# Antibody Fv variants against the Romboutsia IrrE N-terminal-like domain-containing protein

Target sequence: MNAKYEAKKLINKYKTNNPFELMDYLDILYIRYPLKGNLRGYYTKEFGEKVICIDSNLCDEEVNLVAAHELGHAILHEDKNILFISRNTLQSKDKLEKQANKFAAEILLDDSVFSEYYGYSLEEISKCECVSYELVEHKYNNLNK

Starting Fv, with heavy (H:) and light (L:) chains each numbered sequentially: VH: QVQLQESGPGLVKPSETLSLTCTVSGFGHDKRNRHWVRQAPGKGLEWLGVITHEGRTIYNTPFTSRLTISVDTSKNQFSLKLSSVTAADTAVYYCARLRNFALDHWGQGTLVTVSS VL: EIVLTQSPDFQSVTPKEKVTITCRASQSIEFFLHWYQQKPDQSPKLLIKHINTLDSGIPSRFSGSGSGTDFTLTINSLEAEDAATYYCQQSLLYPLTFGQGTKLEIK

Here is the predicted structure of the unmutated complex.
């Protein structure tokens, strides 16, 4: 439920914000595989086994963003089949995706990012940190929450 | 290191119940999904079923009426019972562990012969 | 149920040669394809997981490739100890299913 709290908890526990290192600690299988359509990645849990699959065609910058996003699903939505939900229920997906994006922003961006980039616009910070504008904006709007 | 060991009677009479136990060591607190697989002499591998760490069972279709898989967490064991056996059930029976979607550890197997 | 069909059923091979075994799935199984080696009177041993990832301790002469429905196990420069039966297996859907096996013998 609380994406910021859960992201901070993981970072503090494992002393890393690298989503791939966190996957290893959490015993989550990471796989690169050609995904069909516009699907960039997914998380699923089947019979106690967890996997995050990321489209093998994504560039390195996108891979980090998708990995942090899917890790958000693994932590916040552990027992949900997100791929099944996204294909069948748009409204439920929108809420779950917003939570995963909040988580990803907290994993990828340190709280100090806005003081470190004093005087920069959010767009400029997005370019410098190689993180989408939407995630930077989300982090900024939730600094004190 | 994870180790699995099957045990039970090697000879079972037709129409009776085949009963096997798999003892697991080296898991610590790891309660991965626990599988049974068999292999008739000279034949290929046949998946029988699984019991998950939550206690949910799933059986291969031909065995749904005859197969029971259960767990005894106090002894770190899980068991297979196959009722109403015939000569077609003669096989080597393996227990195995699934991790990351692959059967990464197998017991040594035990031959069970169904004969009068 | 997902059917896995291996080819060939049997192959007699000279040491040091390259061996190729194929596995075809009746529907797409994505990356949920694994290979096992079974020597006579022994239990199966996980060889390759998720198409192309060698399990710990497996020699690098083994490799896997493929995607979707068509998969290949390759043994590059066969060793005598590689004489065994090889099985592919899918874990996309229950029931888990195995290919019928490919037996390799040394000439």
């Amino acid at each position: 439920m609380n994406a910021k709290y859960e992201a901070k908890k993981l970072i503090n526990k494992y002393k890393t914000n690298n989503p791939f290192e966190l996957m290893d600690y959490l015993d989550i299988l990471y796989i690169r595989y050609p995904l069909k359509g516009n699907l960039r990645g997914y998380y699923t849990k089947e019979f106690g086994e967890k996997v995050i699959c990321i489209d093998s065609n994504l560039c390195d910058e996108e891979v980090n963003l998708v990995a942090a996003h899917e890790l958000g699903h693994a932590i916040l939505h552990e027992d949900k089949n997100i791929l099944f939900i996204s294909r069948n229920t748009l409204q439920s997906k929108d809420k779950l995706e917003k939570q995963a994006n909040k988580f990803a922003a907290e994993i990828l961006l340190d709280d100090s990012v806005f003081s470190e980039y004093y005087g920069y616009s959010l767009e400029e910070i997005s370019k410098c940190e190689c993180v989408s504008y939407e995630l930077v904006e989300h982090k900024y709007n939730n600094l004190n929450k | 290191q994870v180790q699995l060991q099957e045990s039970g009677p090697g000879l079972v009479k037709p129409s009776e119940t085949l009963s096997l136990t798999c003892t697991v060591s080296g898991f610590g607190h790891d309660k991965r999904n626990r599988h049974w697989v068999r292999q008739a002499p000279g034949k290929g591998l046949e998946w029988l079923g699984v019991i998950t760490h939550e206690g949910r069972t799933i059986y291969n279709t031909p065995f749904t009426s005859r197969l029971t898989i259960s767990v005894d967490t106090s002894k770190n064991q899980f068991s297979l019972k196959l009722s109403s056996v015939t000569a077609a059930d003669t096989a080597v029976y393996y227990c195995a562990r699934l991790r990351n979607f692959a059967l990464d550890h197998w017991g040594q197997g035990t031959l069970v012969t169904v004969s009068s | 149920e997902i059917v896995l069909t291996q080819s060939p059923d049997f192959q007699s091979v000279t040491p040091k040669e390259k061996v190729t075994i194929t596995c075809r799935a009746s529907q797409s199984i994505e990356f949920f394809l694994h290979w096992y080696q079974q020597k006579p009177d022994q239990s199966p041993k996980l060889l390759i997981k998720h198409i192309n990832t060698l399990d710990s301790g497996i020699p690098s002469r083994f490799s896997g490739s493929g995607s979707g429905t068509d998969f290949t196990l390759t043994i590059n420069s066969l060793e005598a100890e590689d004489a065994a039966t090889y099985y592919c297996q899918q874990s996309l859907l229950y029931p888990l299913t195995f290919g019928q096996g490919t037996k390799l013998e040394i000439k």

Every structure and binding outcome described here is a computational prediction, not a measurement.

## The strand surface around target Leu29, Ile31 and Val51

The first candidate, L:F31M in CDR-L1, is a far poorer predicted binder than the starting Fv, which remains the baseline (the best design so far). L:Phe31 rests against the target's Ile31, Tyr33, Val51 and Cys53; residues without a prefix always belong to the target. With methionine, the Fv cannot be placed reliably, suggesting that a flexible hydrophobic chain is no substitute for a broad, rigid ring.

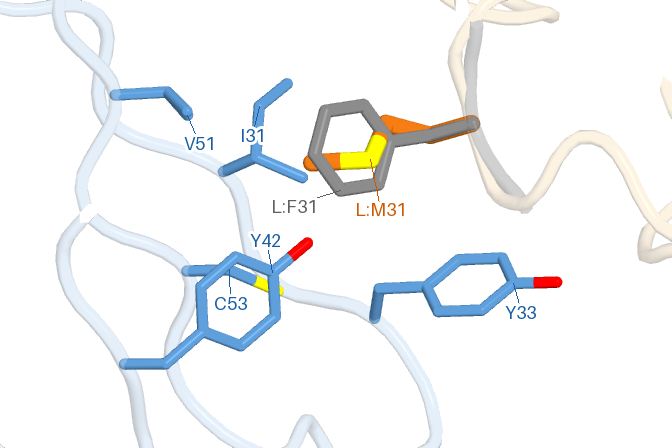
L:F31M laid onto the baseline pose, with the old side chain gray, the new one orange, and target Ile31, Tyr33, Tyr42, Val51 and Cys53 blue. The close-ups each come from a single predicted structure, whose polar contacts are dashed; only those that persist from model to model count as bonds in the text.

H:F101N, in CDR-H3, is predicted to be strongly deleterious. The phenylalanine lies against Leu29, Glu49 and Val51, whereas the variant has no dependable binding mode. Asparagine is probably too small and polar to cover this patch.

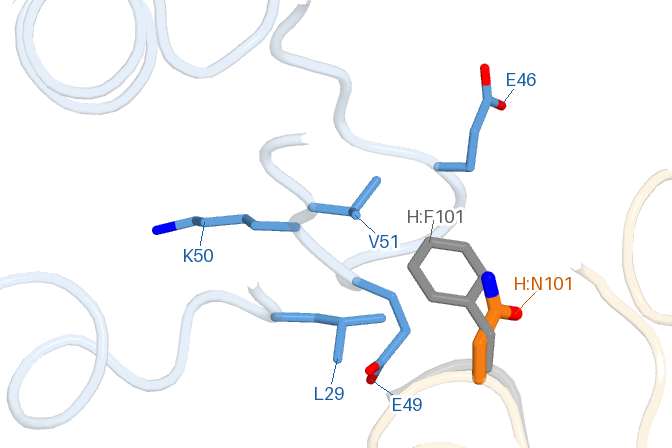
H:F101N laid onto the baseline pose, with target Leu29, Glu46, Glu49, Lys50 and Val51.

The CDR-L2 replacement L:H50F gives a much poorer predicted binder. L:His50 contacts Leu29 and Ile31, which might seem good partners for phenylalanine, yet the modelled complex becomes uncertain. Histidine's smaller ring or its polar nitrogens may matter.

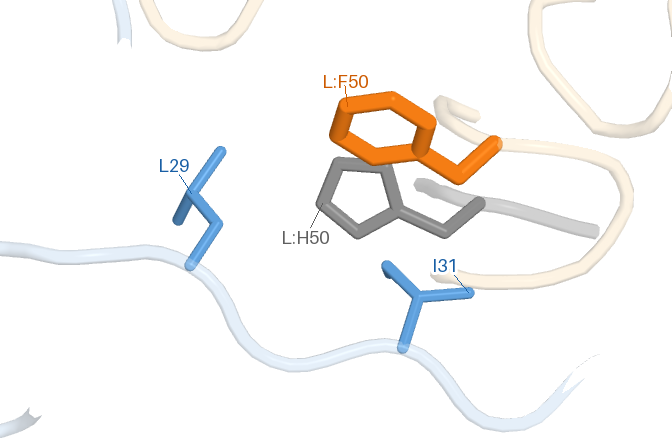
L:H50F beside target Leu29 and Ile31.

Back in CDR-L1, L:F31P is predicted to be highly deleterious. No convincing complex emerges once the ring covering Ile31, Tyr33, Val51 and Cys53 is gone. Proline offers less surface and may also distort the loop.

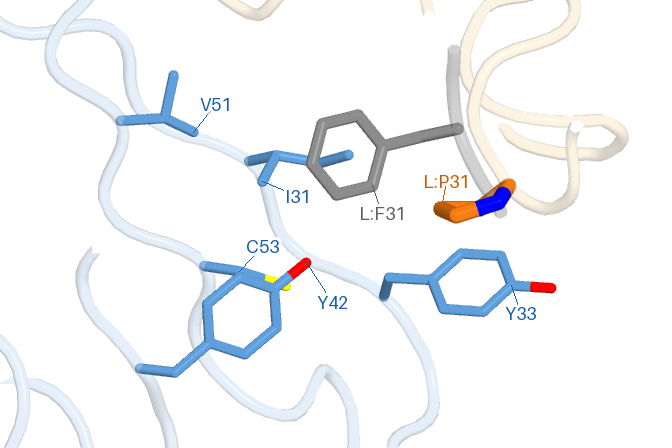
L:F31P with target Ile31, Tyr33, Tyr42, Val51 and Cys53.

## The target's loops and the Tyr33 flank

H:N33V, in CDR-H1, is predicted to be neutral and is not kept. The asparagine hydrogen-bonds to the backbone of Phe47, while valine makes no consistent target contact. That bond therefore appears dispensable.

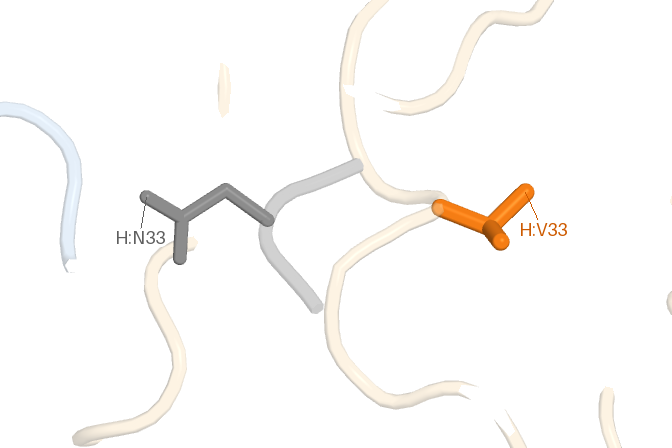
H:N33V, with the baseline laid onto the candidate's pose and no target residue close enough to draw.

With L:E30V in CDR-L1, the Fv is a far poorer predicted binder. L:Glu30 leans on Tyr33 and hydrogen-bonds to Tyr42; the valine variant finds no reliable orientation. A short, nonpolar side chain cannot make that bond and probably lacks the reach for the same packing.

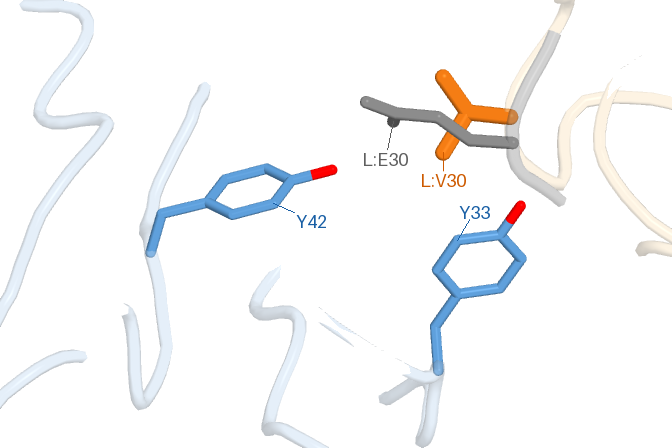
L:E30V beside target Tyr33 and Tyr42.

L:L93K, in CDR-L3, is predicted to be beneficial and joins the baseline. The leucine has no persistent target contact, and the lysine only grazes Phe47, so the contacts do not explain the gain.

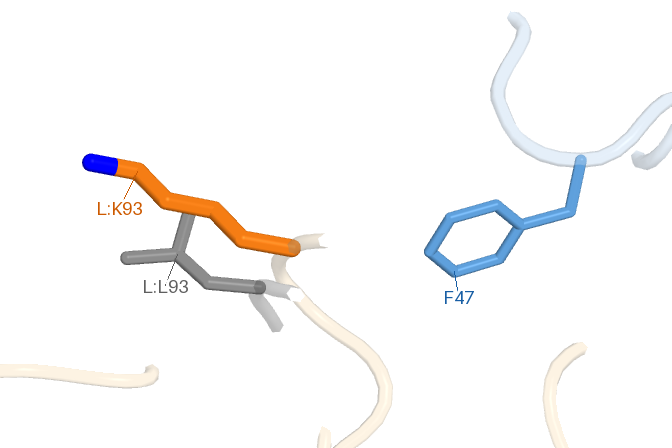
L:L93K near target Phe47.

Against this new baseline, the CDR-L1 candidate L:F31I is a much poorer predicted binder. The ring's contacts with Ile31, Tyr33, Val51 and Cys53 give way to an ill-defined complex. Since methionine, proline and isoleucine all fare badly, the site seems to need aromatic shape as well as hydrophobicity.

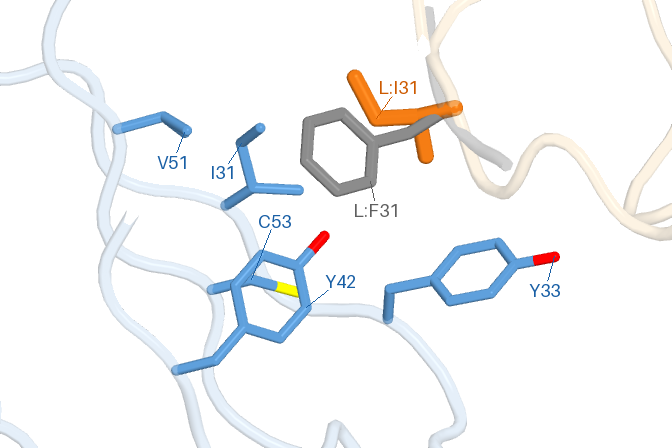
L:F31I with target Ile31, Tyr33, Tyr42, Val51 and Cys53.

Reversing a CDR-H3 charge with H:R99E is predicted to be severely deleterious. H:Arg99 forms a salt bridge with Asp27 in a target loop, and the variant cannot be positioned with confidence. Glutamate would set one acid against another, probably turning attraction into repulsion.

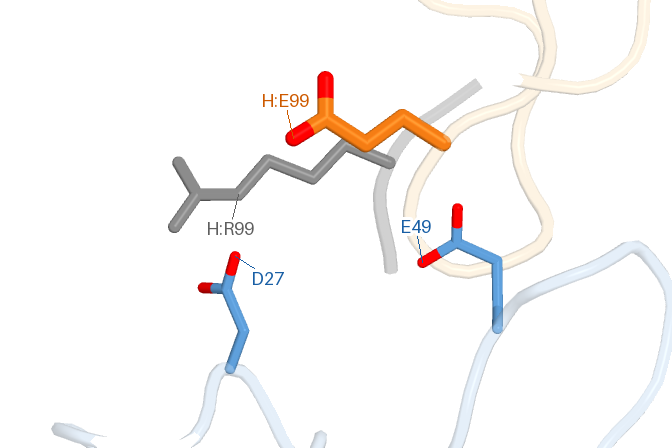
H:R99E with target Asp27 and Glu49.

## The turn from target Glu46 to Glu49

L:L96K, in CDR-L3, yields a better predicted binder and is carried forward with L:L93K. Where leucine touches Phe47, lysine forms a salt bridge with Glu46. The surroundings also adjust: H:Val50, H:Thr52 and H:Arg56 now contact Phe47, while H:Phe101 releases Glu46 and Phe47. Both the charge pair and the repacking may contribute.

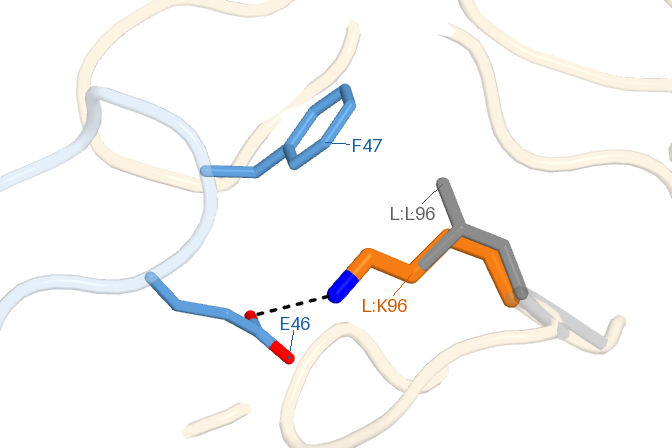
L:L96K beside target Glu46 and Phe47.

In the same loop, L:Y94R is predicted to be deleterious. Arginine keeps the tyrosine's packing against Glu46 and Phe47 and adds a salt bridge to Glu46. Elsewhere, H:Asn33 gains a hydrogen bond to Glu49, H:Trp47 meets Phe47, and H:Thr52 meets Gly48. However, H:Arg32 loses its salt bridge with Glu49, and H:Val50 and H:Thr52 leave Phe47. These losses may outweigh the gains, particularly as Glu46 already has a partner in L:Lys96.

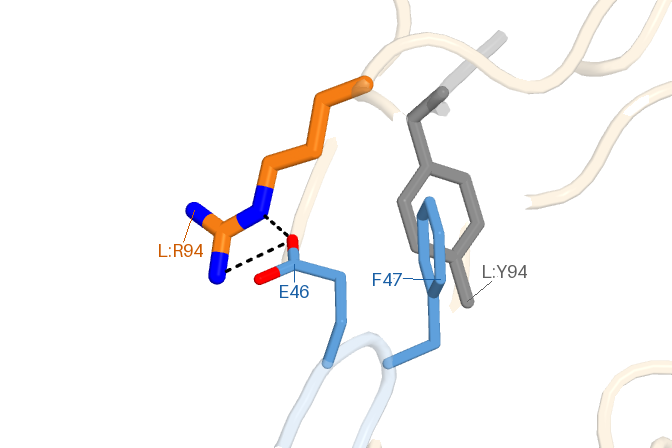
L:Y94R beside target Glu46 and Phe47.

The CDR-H3 candidate H:F101R is a far poorer predicted binder. In the baseline, H:Phe101 contacts Leu29, Glu49, Lys50 and Val51 and makes a backbone hydrogen bond to Glu49. Arginine forms salt bridges with Glu46 and Glu49, bonds to the Glu49 backbone and still lies against Glu49 and Val51, but leaves Leu29 and Lys50.

Other contacts appear (H:Asn33 with Glu49, H:Arg99 with Asp24, L:Phe32 with Val51). Meanwhile, the H:Arg32 salt bridge to Glu49 disappears, as do the backbone hydrogen bonds from H:Asn100 to Glu49 and L:Gly68 to Tyr33. Together with the asparagine result, this suggests that polar contacts cannot replace the ring's hydrophobic packing.

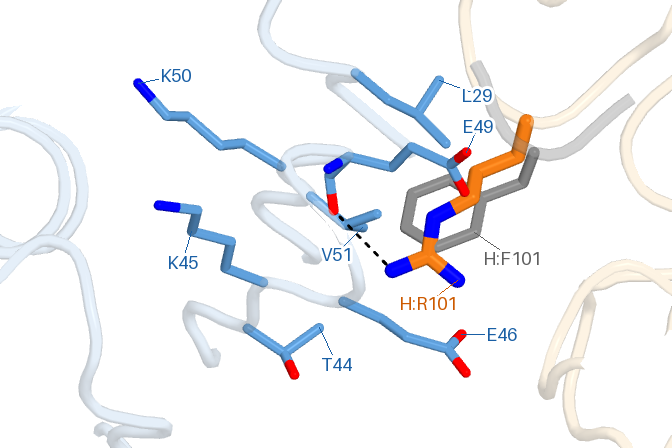
H:F101R with target residues including Leu29, Glu46, Glu49, Lys50 and Val51.

## Around target Asp27, Leu29 and Tyr42

H:N100H, in CDR-H3, is predicted to be beneficial and enters the baseline. Histidine preserves the asparagine's contact with Leu29 and its backbone hydrogen bond to Glu49. It also settles against Asp27, hydrogen-bonding to both its side chain and its backbone. The gain plausibly comes from a polar ring that engages this loop without sacrificing existing contacts.

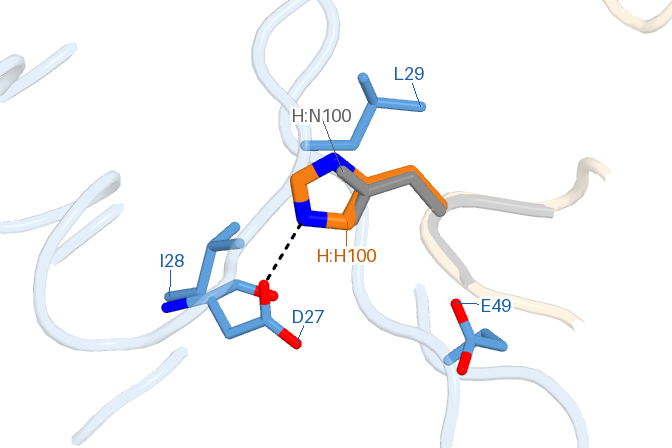
H:N100H with target Asp27, Ile28, Leu29 and Glu49.

The CDR-L1 replacement L:F32I makes a poorer predicted binder. L:Phe32 only brushes Tyr42, and isoleucine has no lasting target contact. Yet H:Phe101 loses its contact with Lys50, and the salt bridge from L:Lys96 to Glu46 breaks. The ring may act indirectly, supporting neighbouring binder loops.

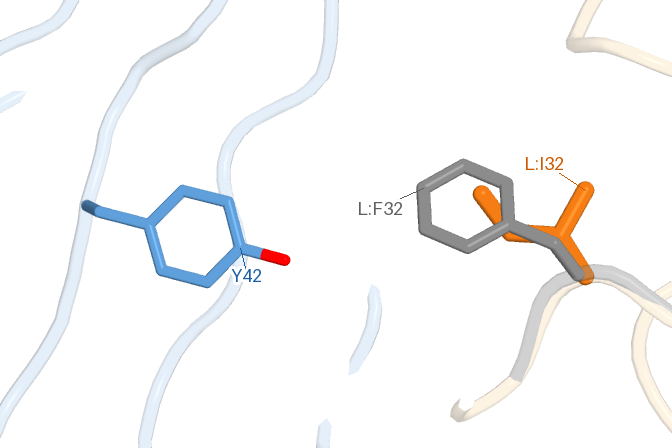
L:F32I near target Tyr42.

In CDR-L2, L:H50R is predicted to be deleterious. Arginine contacts Leu29 and Ile31 just as histidine does, so the contacts leave the decline unexplained. Given that phenylalanine also fares badly, a compact polar ring may fit best.

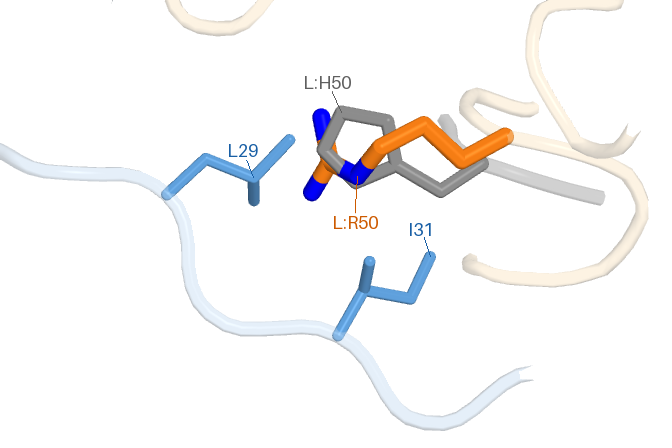
L:H50R beside target Leu29 and Ile31.

## The whole interface

The best design combines L:L93K, L:L96K and H:N100H. It is a far better predicted binder than the starting Fv, and its interface is modelled with moderate confidence.

Final sequence: VH: QVQLQESGPGLVKPSETLSLTCTVSGFGHDKRNRHWVRQAPGKGLEWLGVITHEGRTIYNTPFTSRLTISVDTSKNQFSLKLSSVTAADTAVYYCARLRHFALDHWGQGTLVTVSS VL: EIVLTQSPDFQSVTPKEKVTITCRASQSIEFFLHWYQQKPDQSPKLLIKHINTLDSGIPSRFSGSGSGTDFTLTINSLEAEDAATYYCQQSLKYPKTFGQGTKLEIK

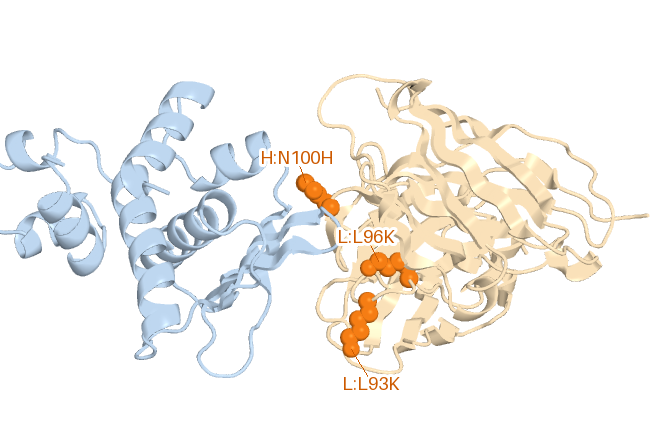
The final complex, with the target pale blue, the binder pale orange, and the side chains from L:L93K, L:L96K and H:N100H as orange spheres.

The predictions favor rings over the target's strands: L:Phe31 on Ile31, Tyr33, Val51 and Cys53, H:Phe101 on Leu29 and Val51, and L:His50 on Leu29 and Ile31. Around this core they favor matched polar partners, with H:Arg99 and H:His100 at Asp27, L:Lys96 at Glu46, and L:Glu30 at Tyr42. They also prefer L:Tyr94 against Glu46 and Phe47, L:Phe32 as a likely support, and, for unclear reasons, L:Lys93. H:Asn33 tolerates valine.

The changes to avoid, on these predictions, are trading the core phenylalanines for aliphatic or polar side chains, enlarging L:His50, making L:Glu30 short and nonpolar, and facing Asp27 with an acid. Positive charge can suit this acidic site, but it is disfavored in every candidate where it displaces an aromatic ring.